A single tyrosine stood out in the otherwise largely aliphatic binding site of the target, a UspA-like universal stress protein from Desulfocapsaceae. It lay in a loop connecting a helix to the C-terminal strand. All structures and outcomes described here reflect a computed view of the interface rather than laboratory measurement.

The target sequence was: MKFEKILLPFDDSTYSINAAHCALSIAKQMGSHVTIINCYDLNPSIMEVPSPLLCDLEEICKSKSENILKVAEEIFRDRGVDYTLKPIRGLPGKILADISKSKEYDLIIMGSQGHSDISGLFLGSVTHKVLSTMYCPVLVVP

The starting 88-residue minibinder was: MVYLIVSSYDGELSDEETVKKGEDILKKLGFEPLSLVVLNFNFKPDEDFLEEIKEAVKKNLSKKRSTVPIRGKGKKVTEVVFRARKKQ

A model of the two together, with the target as the first chain:
Amino acid sequence: MKFEKILLPFDDSTYSINAAHCALSIAKQMGSHVTIINCYDLNPSIMEVPSPLLCDLEEICKSKSENILKVAEEIFRDRGVDYTLKPIRGLPGKILADISKSKEYDLIIMGSQGHSDISGLFLGSVTHKVLSTMYCPVLVVP
Amino acid sequence: MVYLIVSSYDGELSDEETVKKGEDILKKLGFEPLSLVVLNFNFKPDEDFLEEIKEAVKKNLSKKRSTVPIRGKGKKVTEVVFRARKKQ
């Protein structure tokens, strides 16, 4: 089995930073490309706002996501590993499920918890993997 | 310490084939398996069943190997959760 494309969900929590270092080590060993994603959520049903205001709110959320990804960039830059930083609108569980079904990635490496739901995030992430991950192994770094 | 999760849907892989796949992955990544839990369940279980699955994984990962019996209705999912450590 080759590990050419690795997905790394990242939210600059201690857990995702540990997962990032693990992904870097594996990618150096395997010659892999690492796609680093941060999912940002904007729930328009809570905010019944006109379309121009929704665009402004999304830009703010996306900008926050890009700042989180700068932390990952500091880990990966100048380390001899190809990487991509990608802010994505959506709920982490749904995004991971969809990506796994696409078969674009050979491995997902993720932290056991994140910032957005520390009390249940690890179990929630495992739950989504149980429900939807058919073709993509998941490595969880505590 | 890390965890590896490997899944098979609709009986595409047997329990043993799914375990073998996970063991091969861990070997290539430089990890040694310490324990594993084999879970058999239906596709898209409800929230209460998902909590039962989470508890079963936590309870059984201290054992070298466990199999949690199939519960629910629908398409079969085999999921193997490994606990593993970096090789020296």

The binder's first strand paired with the target's C-terminal strand, with backbone hydrogen bonds from Tyr3 to target Val140 and from Ile5 to target Val138. In the binder's first helix, Ile25 and Leu29 covered a hydrophobic patch around target Phe3. Each mutant was compared with the baseline, the best design up to that point, and its replacements were kept only if predicted binding improved.

Bearing p.Leu4Met/p.Glu79Asp, the binder was predicted to bind less strongly. Methionine in the first strand still lay against target Leu139, while position 79, in the fourth strand, had no stable contact before or after. Branched leucine may have fitted better than flexible methionine, although binder Lys28 also lost its packing against target Met1.

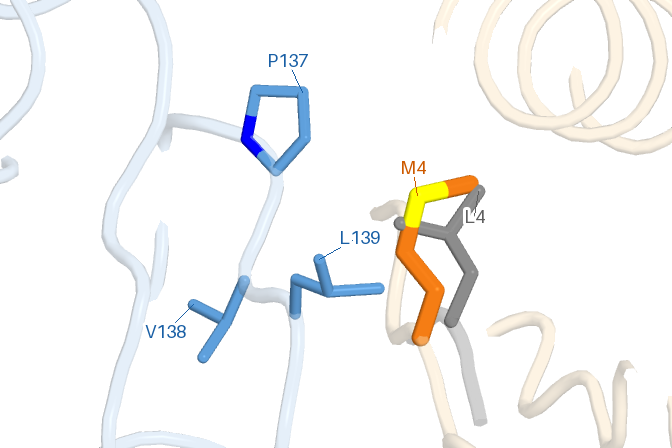
The p.Leu4Met replacement beside target Pro137, Val138 and Leu139, with the old side chain gray, the new one orange and target residues blue. Here and below, any dashes link polar atoms that lie close in one sampled model; the text counts only contacts that most of the models share.

Binding was modelled for p.Leu4Asn/p.Glu12Lys, which hurt it severely. The binder could no longer be placed reliably. Loop residue Glu12 had made no lasting contact, so the likelier cause was a polar amide replacing the leucine that covered target Leu139.

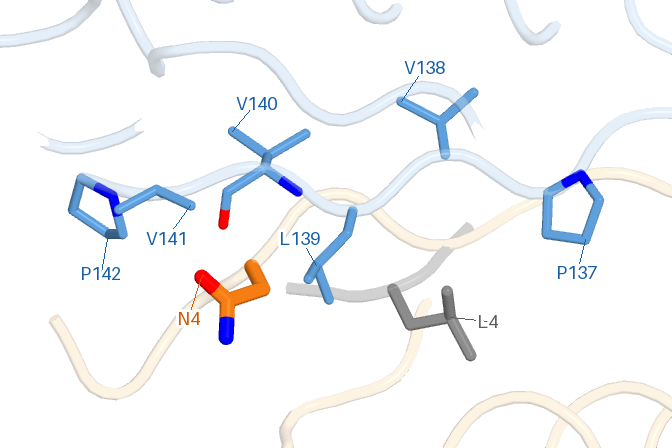
The p.Leu4Asn replacement laid onto the baseline pose, with target Pro137 to Pro142.

Mutant p.Glu12Trp/p.Lys28Trp had a predicted affinity similar to the baseline's. In the first helix, Trp28 kept the contact with target Met1 and the backbone hydrogen bond to target Gln29, but lost lysine's hydrogen bond to Met1 and its packing against target Phe3. The pose shifted, and position 12 stayed uninvolved. The lysine side chain thus appeared replaceable.

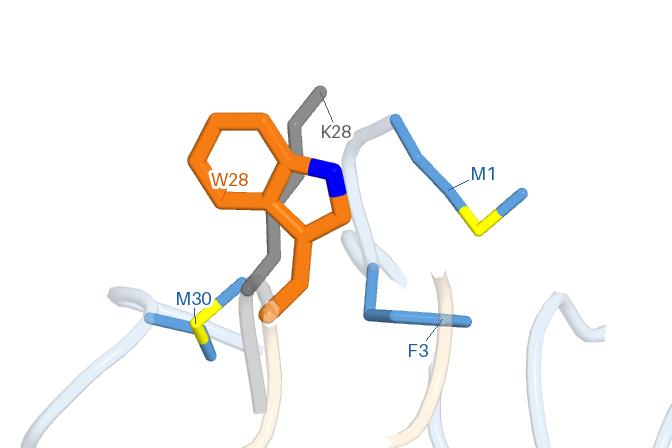
The p.Lys28Trp replacement with target Met1, Phe3 and Met30.

The p.Tyr3Gln/p.Ser7Ile mutant was, by prediction, probably a much worse binder, and no dependable complex emerged. In the first strand, Tyr3 had rested on target Pro142 and Ser7 had grazed target Met134. Either added polarity at position 3 or a branched hydrophobic group at position 7 could have disturbed strand pairing.

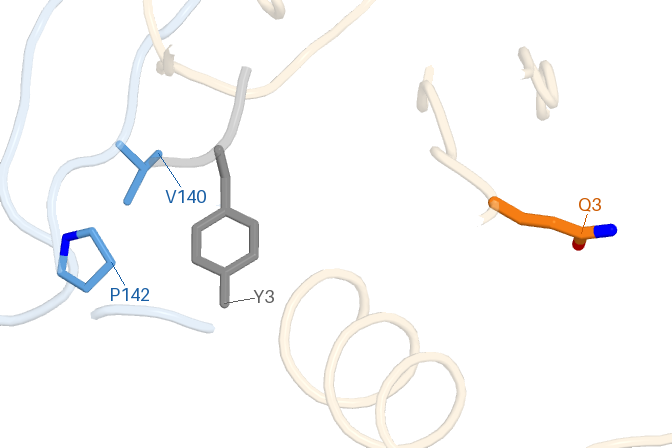
The p.Tyr3Gln replacement superimposed on the baseline pose, with target Val140 and Pro142.

For p.Tyr3Phe/p.Phe31His, predicted affinity fell sharply, and the binding mode became uncertain. Position 3 lost only a hydroxyl group. Phe31, in the binder's second strand, had lightly touched target Cys22, Ile26 and Leu139, and the more polar histidine may have suited those surroundings poorly, though the two effects were not separated.

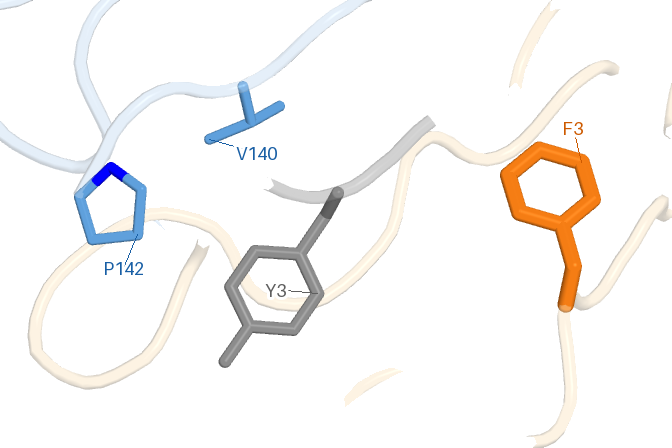
The p.Tyr3Phe replacement laid onto the baseline pose, with target Val140 and Pro142.

Computed affinity after p.Tyr9Gln/p.Glu79Asp stood about level with the baseline's. First-strand Tyr9 had hydrogen-bonded to the backbone of target Ser132 and leaned on target Met134. Glutamine instead bonded to the Met134 backbone and lay against target Tyr135, apparently an even exchange. Asp79 only brushed target Leu131, and its tolerance here pointed to Met4 as the earlier liability.

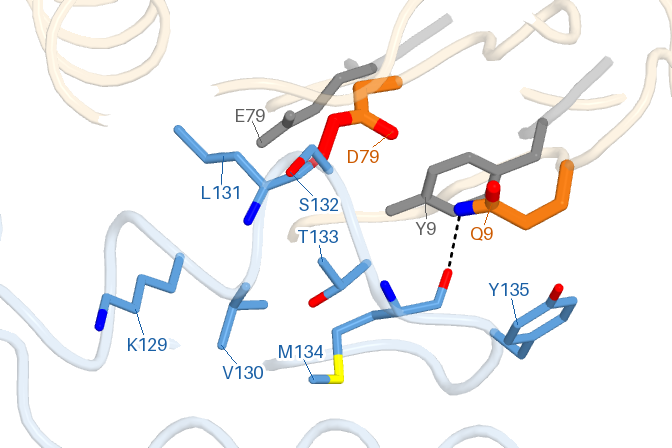
The p.Tyr9Gln/p.Glu79Asp replacements with target Lys129 to Tyr135.

With p.Val6Arg/p.Ile53Gly, the binder was expected to bind with essentially unchanged strength. First-strand Arg6 reached target Pro137, which valine had not, while position 53 in the second helix stayed off the target. Contacts with target Ile118 and Phe122 appeared elsewhere and binder Lys21 left target Met1, without net benefit.

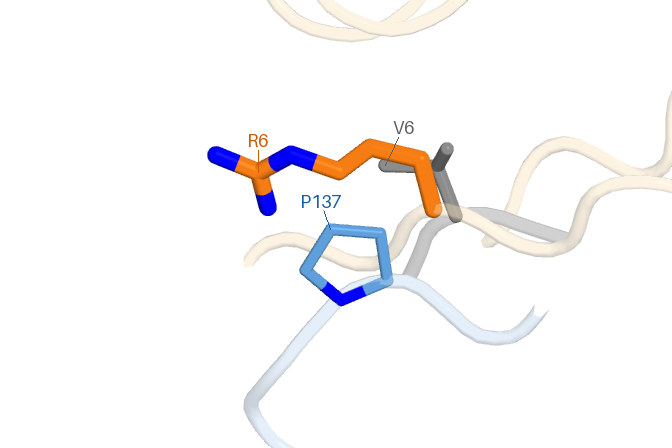
The p.Val6Arg replacement with target Pro137.

Binding was computed for p.Leu29Tyr/p.Lys54Arg, which greatly weakened it and left no trustworthy pose. Leu29 had nestled among target Phe3, Ile26 and Leu107, where a larger ring bearing a hydroxyl plausibly did not fit. Second-helix Lys54 had hydrogen-bonded to the backbone of target Leu123, so arginine may also have contributed.

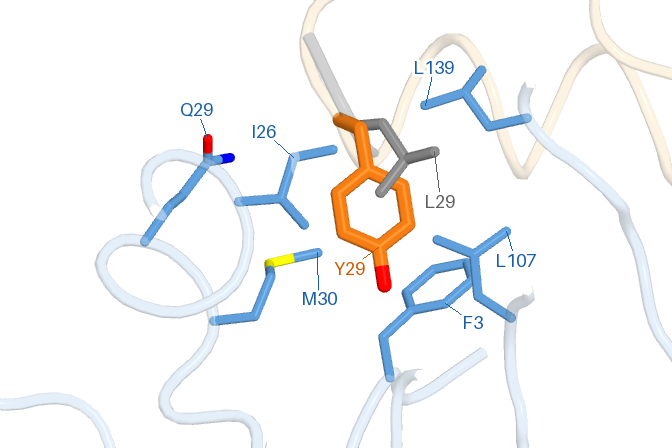
The p.Leu29Tyr replacement overlaid on the baseline pose, with target Phe3, Ile26, Leu107 and their neighbours.

Mutant p.Ser7Lys/p.Phe49Leu had a higher predicted affinity and became the baseline. Where serine had scarcely reached target Met134, Lys7 lay against it and hydrogen-bonded to the backbone of target Leu131. Lysine plausibly suited this helix end, offering a hydrocarbon stem to methionine and an amino group to exposed carbonyls. Position 49, in the second helix, made no stable contact as either residue, but an indirect contribution remained possible. Elsewhere, binder Val2 gained target Val141 and binder Tyr3 gained target Ile118 and Leu121, while Tyr9 and Lys21 lost their packing against target Met134 and Met1, respectively.

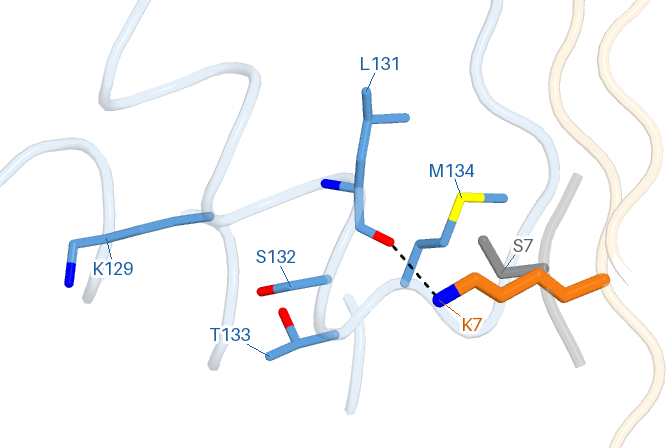
The p.Ser7Lys replacement with target Lys129 and Leu131 to Met134.

The p.Val6Ala/p.Leu61Glu mutant was modelled as probably a far poorer binder. Second-helix Leu61 had covered target Ile118, which glutamate did not, and binder Val57 also lost target Phe122. Alanine at position 6 gave up only a glancing contact with target Met134. A charge facing hydrophobic target residues therefore seemed the larger problem.

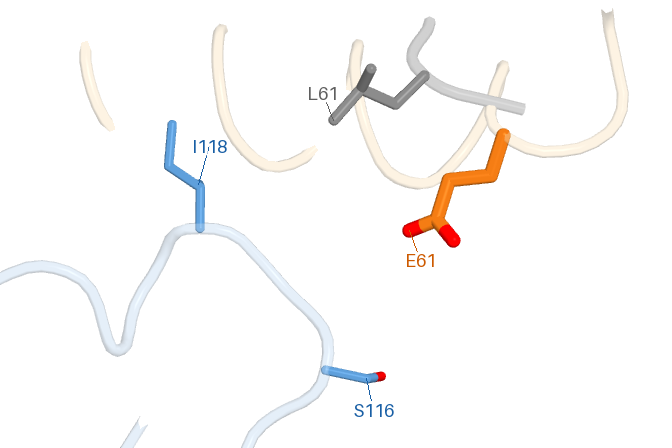
The p.Leu61Glu replacement with target Ser116 and Ile118.

For p.Tyr3Val/p.Leu50Thr, predicted affinity stayed roughly level. Val3 lost target Pro142 but preserved the backbone bond to Val140 and the packing against Ile118 and Leu121, suggesting that a ring was unnecessary. In the second helix, Leu50 had rested on target His128 and Ser132, whereas threonine merely skimmed His128. Binder Phe43 met Ser132 instead, perhaps compensating.

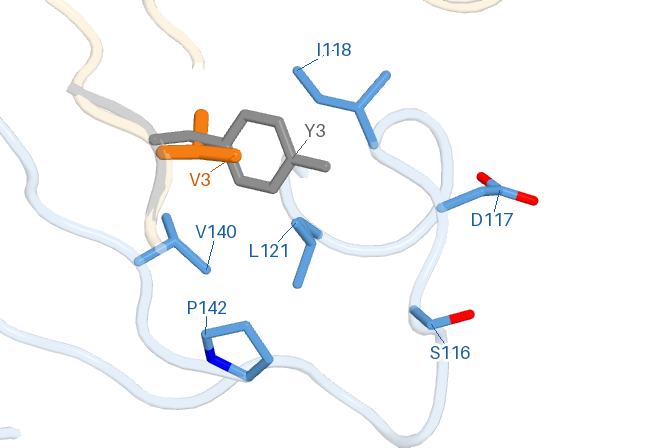
The p.Tyr3Val replacement with target residues including Ile118, Leu121, Val140 and Pro142.

Modelled affinity after p.Tyr3Phe/p.Lys54Ser remained close to the baseline's. Binder Phe3 kept target Val140 and Pro142 and exchanged Ile118 and Leu121 for Phe122. Binder Lys54 had lain against that same Phe122, while serine only grazed target His128. The tolerance of phenylalanine here cast further suspicion on His31 in the earlier pairing, although the baselines differed.

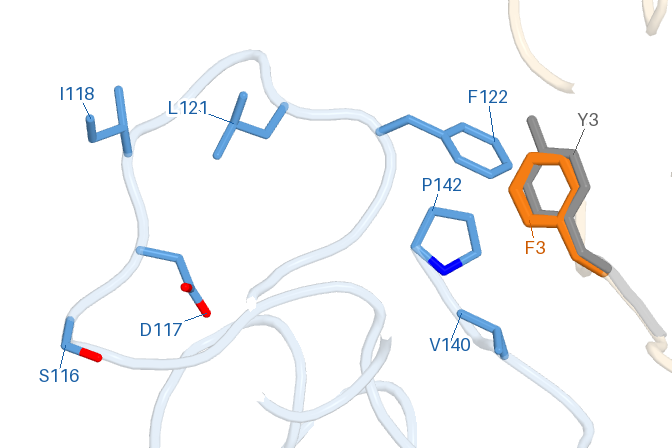
The p.Tyr3Phe replacement with target residues including Ile118, Phe122, Val140 and Pro142.

Bearing p.Lys54Gln/p.Val57Ile, the binder was predicted to bind more strongly, and both second-helix replacements were carried forward. Position 54 moved from target Phe122 to Leu123, and Ile57 gave up valine's contacts with target Ile118 and Phe122. Binder Ile5 gained packing against target Val140, while Val2 lost target Val141 and Tyr3 lost target Ile118 and Leu121. A neutral amide may have suited the target's hydrophobic loop, but the contacts alone did not explain the gain.

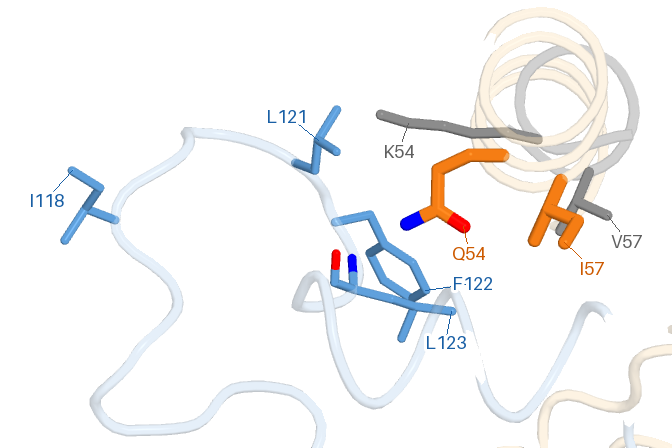
The p.Lys54Gln/p.Val57Ile replacements with target Ile118, Leu121, Phe122 and Leu123.

The p.Lys21Tyr/p.Ile25Val pair was, as computed, probably a neutral change. In the first helix, Tyr21 reached target Met1 and Pro137, where lysine had no lasting contact. Val25 kept target Phe3 and Pro137 and added Met1. Binder Lys28 gained packing but lost its hydrogen bond to Met1. Extra coverage of the target's N-terminus seemed to be worth little.

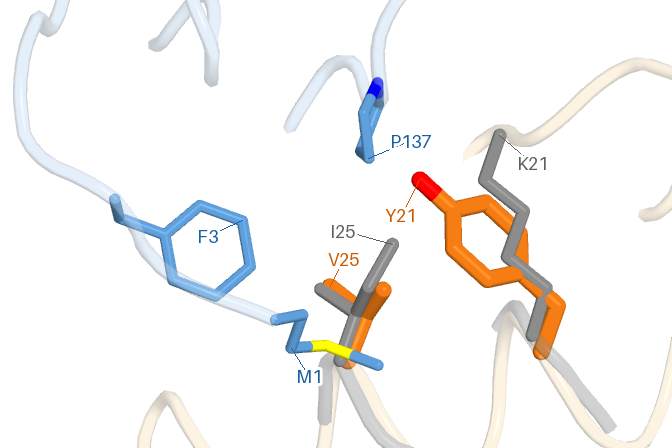
The p.Lys21Tyr/p.Ile25Val replacements with target Met1, Phe3 and Pro137.

For p.Leu50Pro/p.Lys75Arg, expected affinity was little changed. Proline, which lacks an amide hydrogen, lost leucine's backbone hydrogen bond to target His128 and most of its packing there and at Ser132. Binder Leu49 took over both residues, and loop residue Arg75 formed a new hydrogen bond to target Tyr135, which may together have offset the loss.

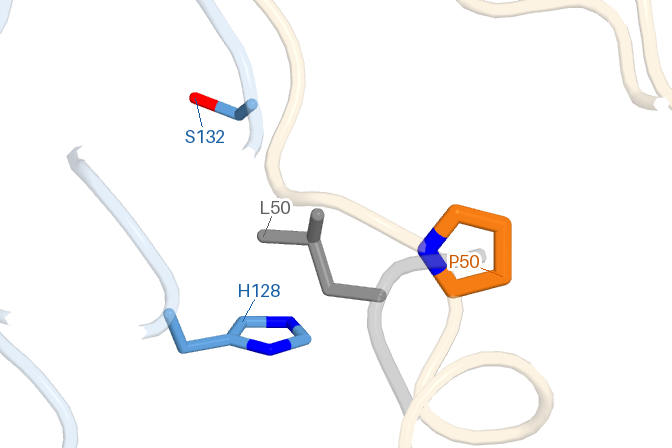
The p.Leu50Pro replacement with target His128 and Ser132.

Predicted affinity after p.Tyr9Trp/p.Ile25Leu stood below the baseline's. Trp9 retained target Tyr135 and the bond to the Met134 backbone, but its packing moved from Met134 to Thr133. Leu25 kept target Phe3 and Pro137, yet binder Leu29 lost Phe3. Either the bulkier ring or the altered branching may have loosened the fit.

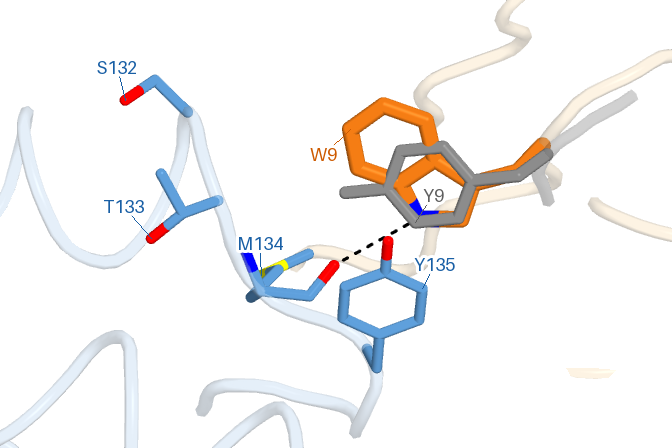
The p.Tyr9Trp replacement with target Ser132 to Tyr135.

Carrying p.Ile25Val/p.Phe43Gln, the binder was predicted to bind about as strongly as the baseline. Val25 again met target Met1, Phe3 and Pro137, and binder Val6 gained Pro137. Loop position 43 had no persistent contact in either form. Valine, β-branched like isoleucine, appeared an adequate substitute on this patch.

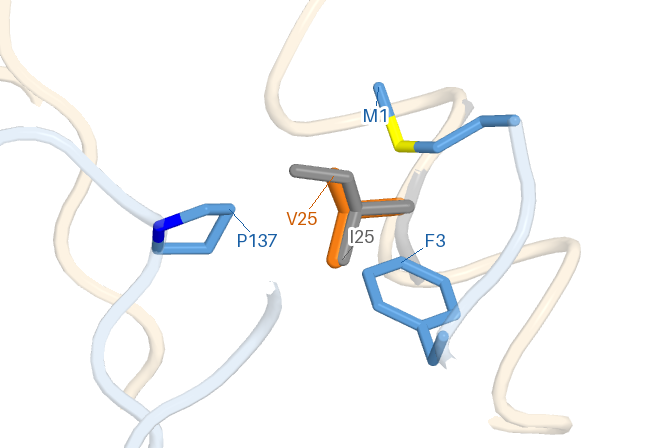
The p.Ile25Val replacement with target Met1, Phe3 and Pro137.

Binding was modelled for p.Glu51Arg/p.Glu79Val, which weakened it. Second-helix Arg51 lost a faint contact with target His128, and Val79 brushed target Leu131 as glutamate had. These local changes explained little. Removing the negative charges may have acted indirectly, since binder Ile5 also lost its packing against target Val140.

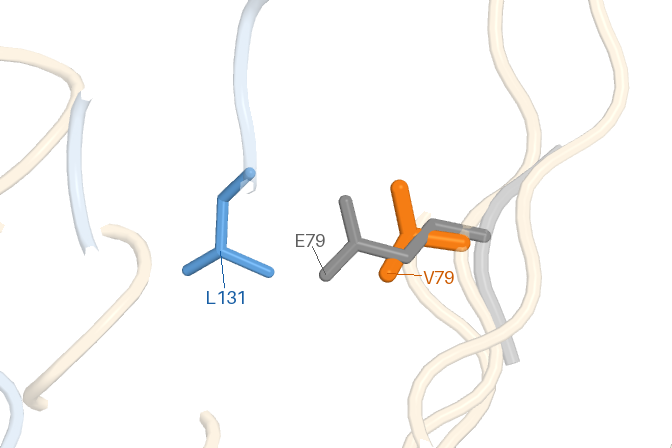
The p.Glu79Val replacement with target Leu131.

Mutant p.Glu47Phe/p.Lys58Pro had a lower predicted affinity than the baseline. Both positions lay in the second helix, where residue 47 stayed clear of the target and residue 58 still met target Phe122. Binder Gln54, however, lost target Leu123, possibly because proline distorted the helix one turn away.

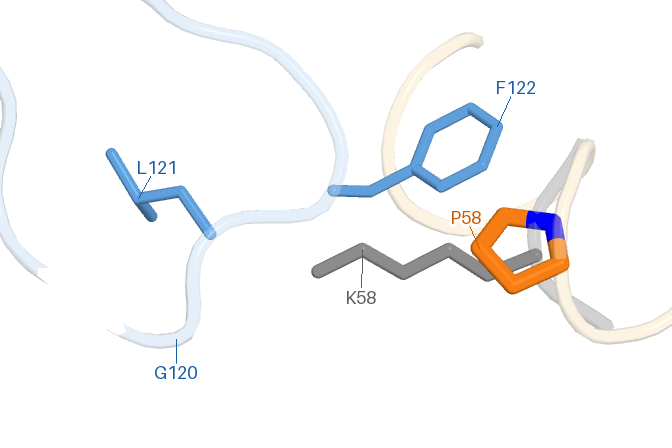
The p.Lys58Pro replacement with target Gly120, Leu121 and Phe122.

The best design overall carried p.Ser7Lys/p.Phe49Leu/p.Lys54Gln/p.Val57Ile. It had a confidently modelled interface and was predicted to bind better than the starting design.

Its sequence was: MVYLIVKSYDGELSDEETVKKGEDILKKLGFEPLSLVVLNFNFKPDEDLLEEIQEAIKKNLSKKRSTVPIRGKGKKVTEVVFRARKKQ

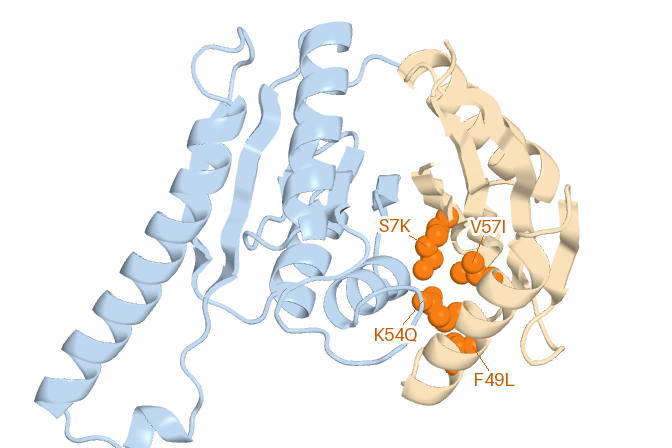
The whole final complex, with the target pale blue, the binder pale orange and side chains that differ from the start as orange spheres.

The predictions favored a binder whose first strand paired with target Val138 and Val140 and carried hydrophobic side chains: Val2 and Leu4 against target Leu139, and Ile5 against target Leu131, Met134 and Val140. Binder position 3 accepted tyrosine, phenylalanine or valine. Further along, the favored side chains combined packing with hydrogen bonds to the target backbone, namely lysine at position 7, reaching Leu131 and Ser132, and tyrosine or glutamine at position 9, beside Met134 and Tyr135.

On the flanking helices, the predictions favored isoleucine or valine at binder position 25 and leucine at 29, over the patch around target Phe3. Binder Gln54 and Lys58 met target Leu123 and Phe122, while Leu50, against target His128, appeared replaceable. Because the gains came in pairs, Lys7 is best kept with Leu49, and Gln54 with Ile57.

The largest predicted losses accompanied polar or charged residues at binder positions 3, 4, 31 and 61, or tyrosine at 29. Smaller ones accompanied Met4, Trp9 with Leu25, Arg51 with Val79, and Pro58. None was tested alone, but together they argued for keeping the hydrophobic contacts nonpolar and closely fitted, since added contacts at the margins did not by themselves improve predicted binding.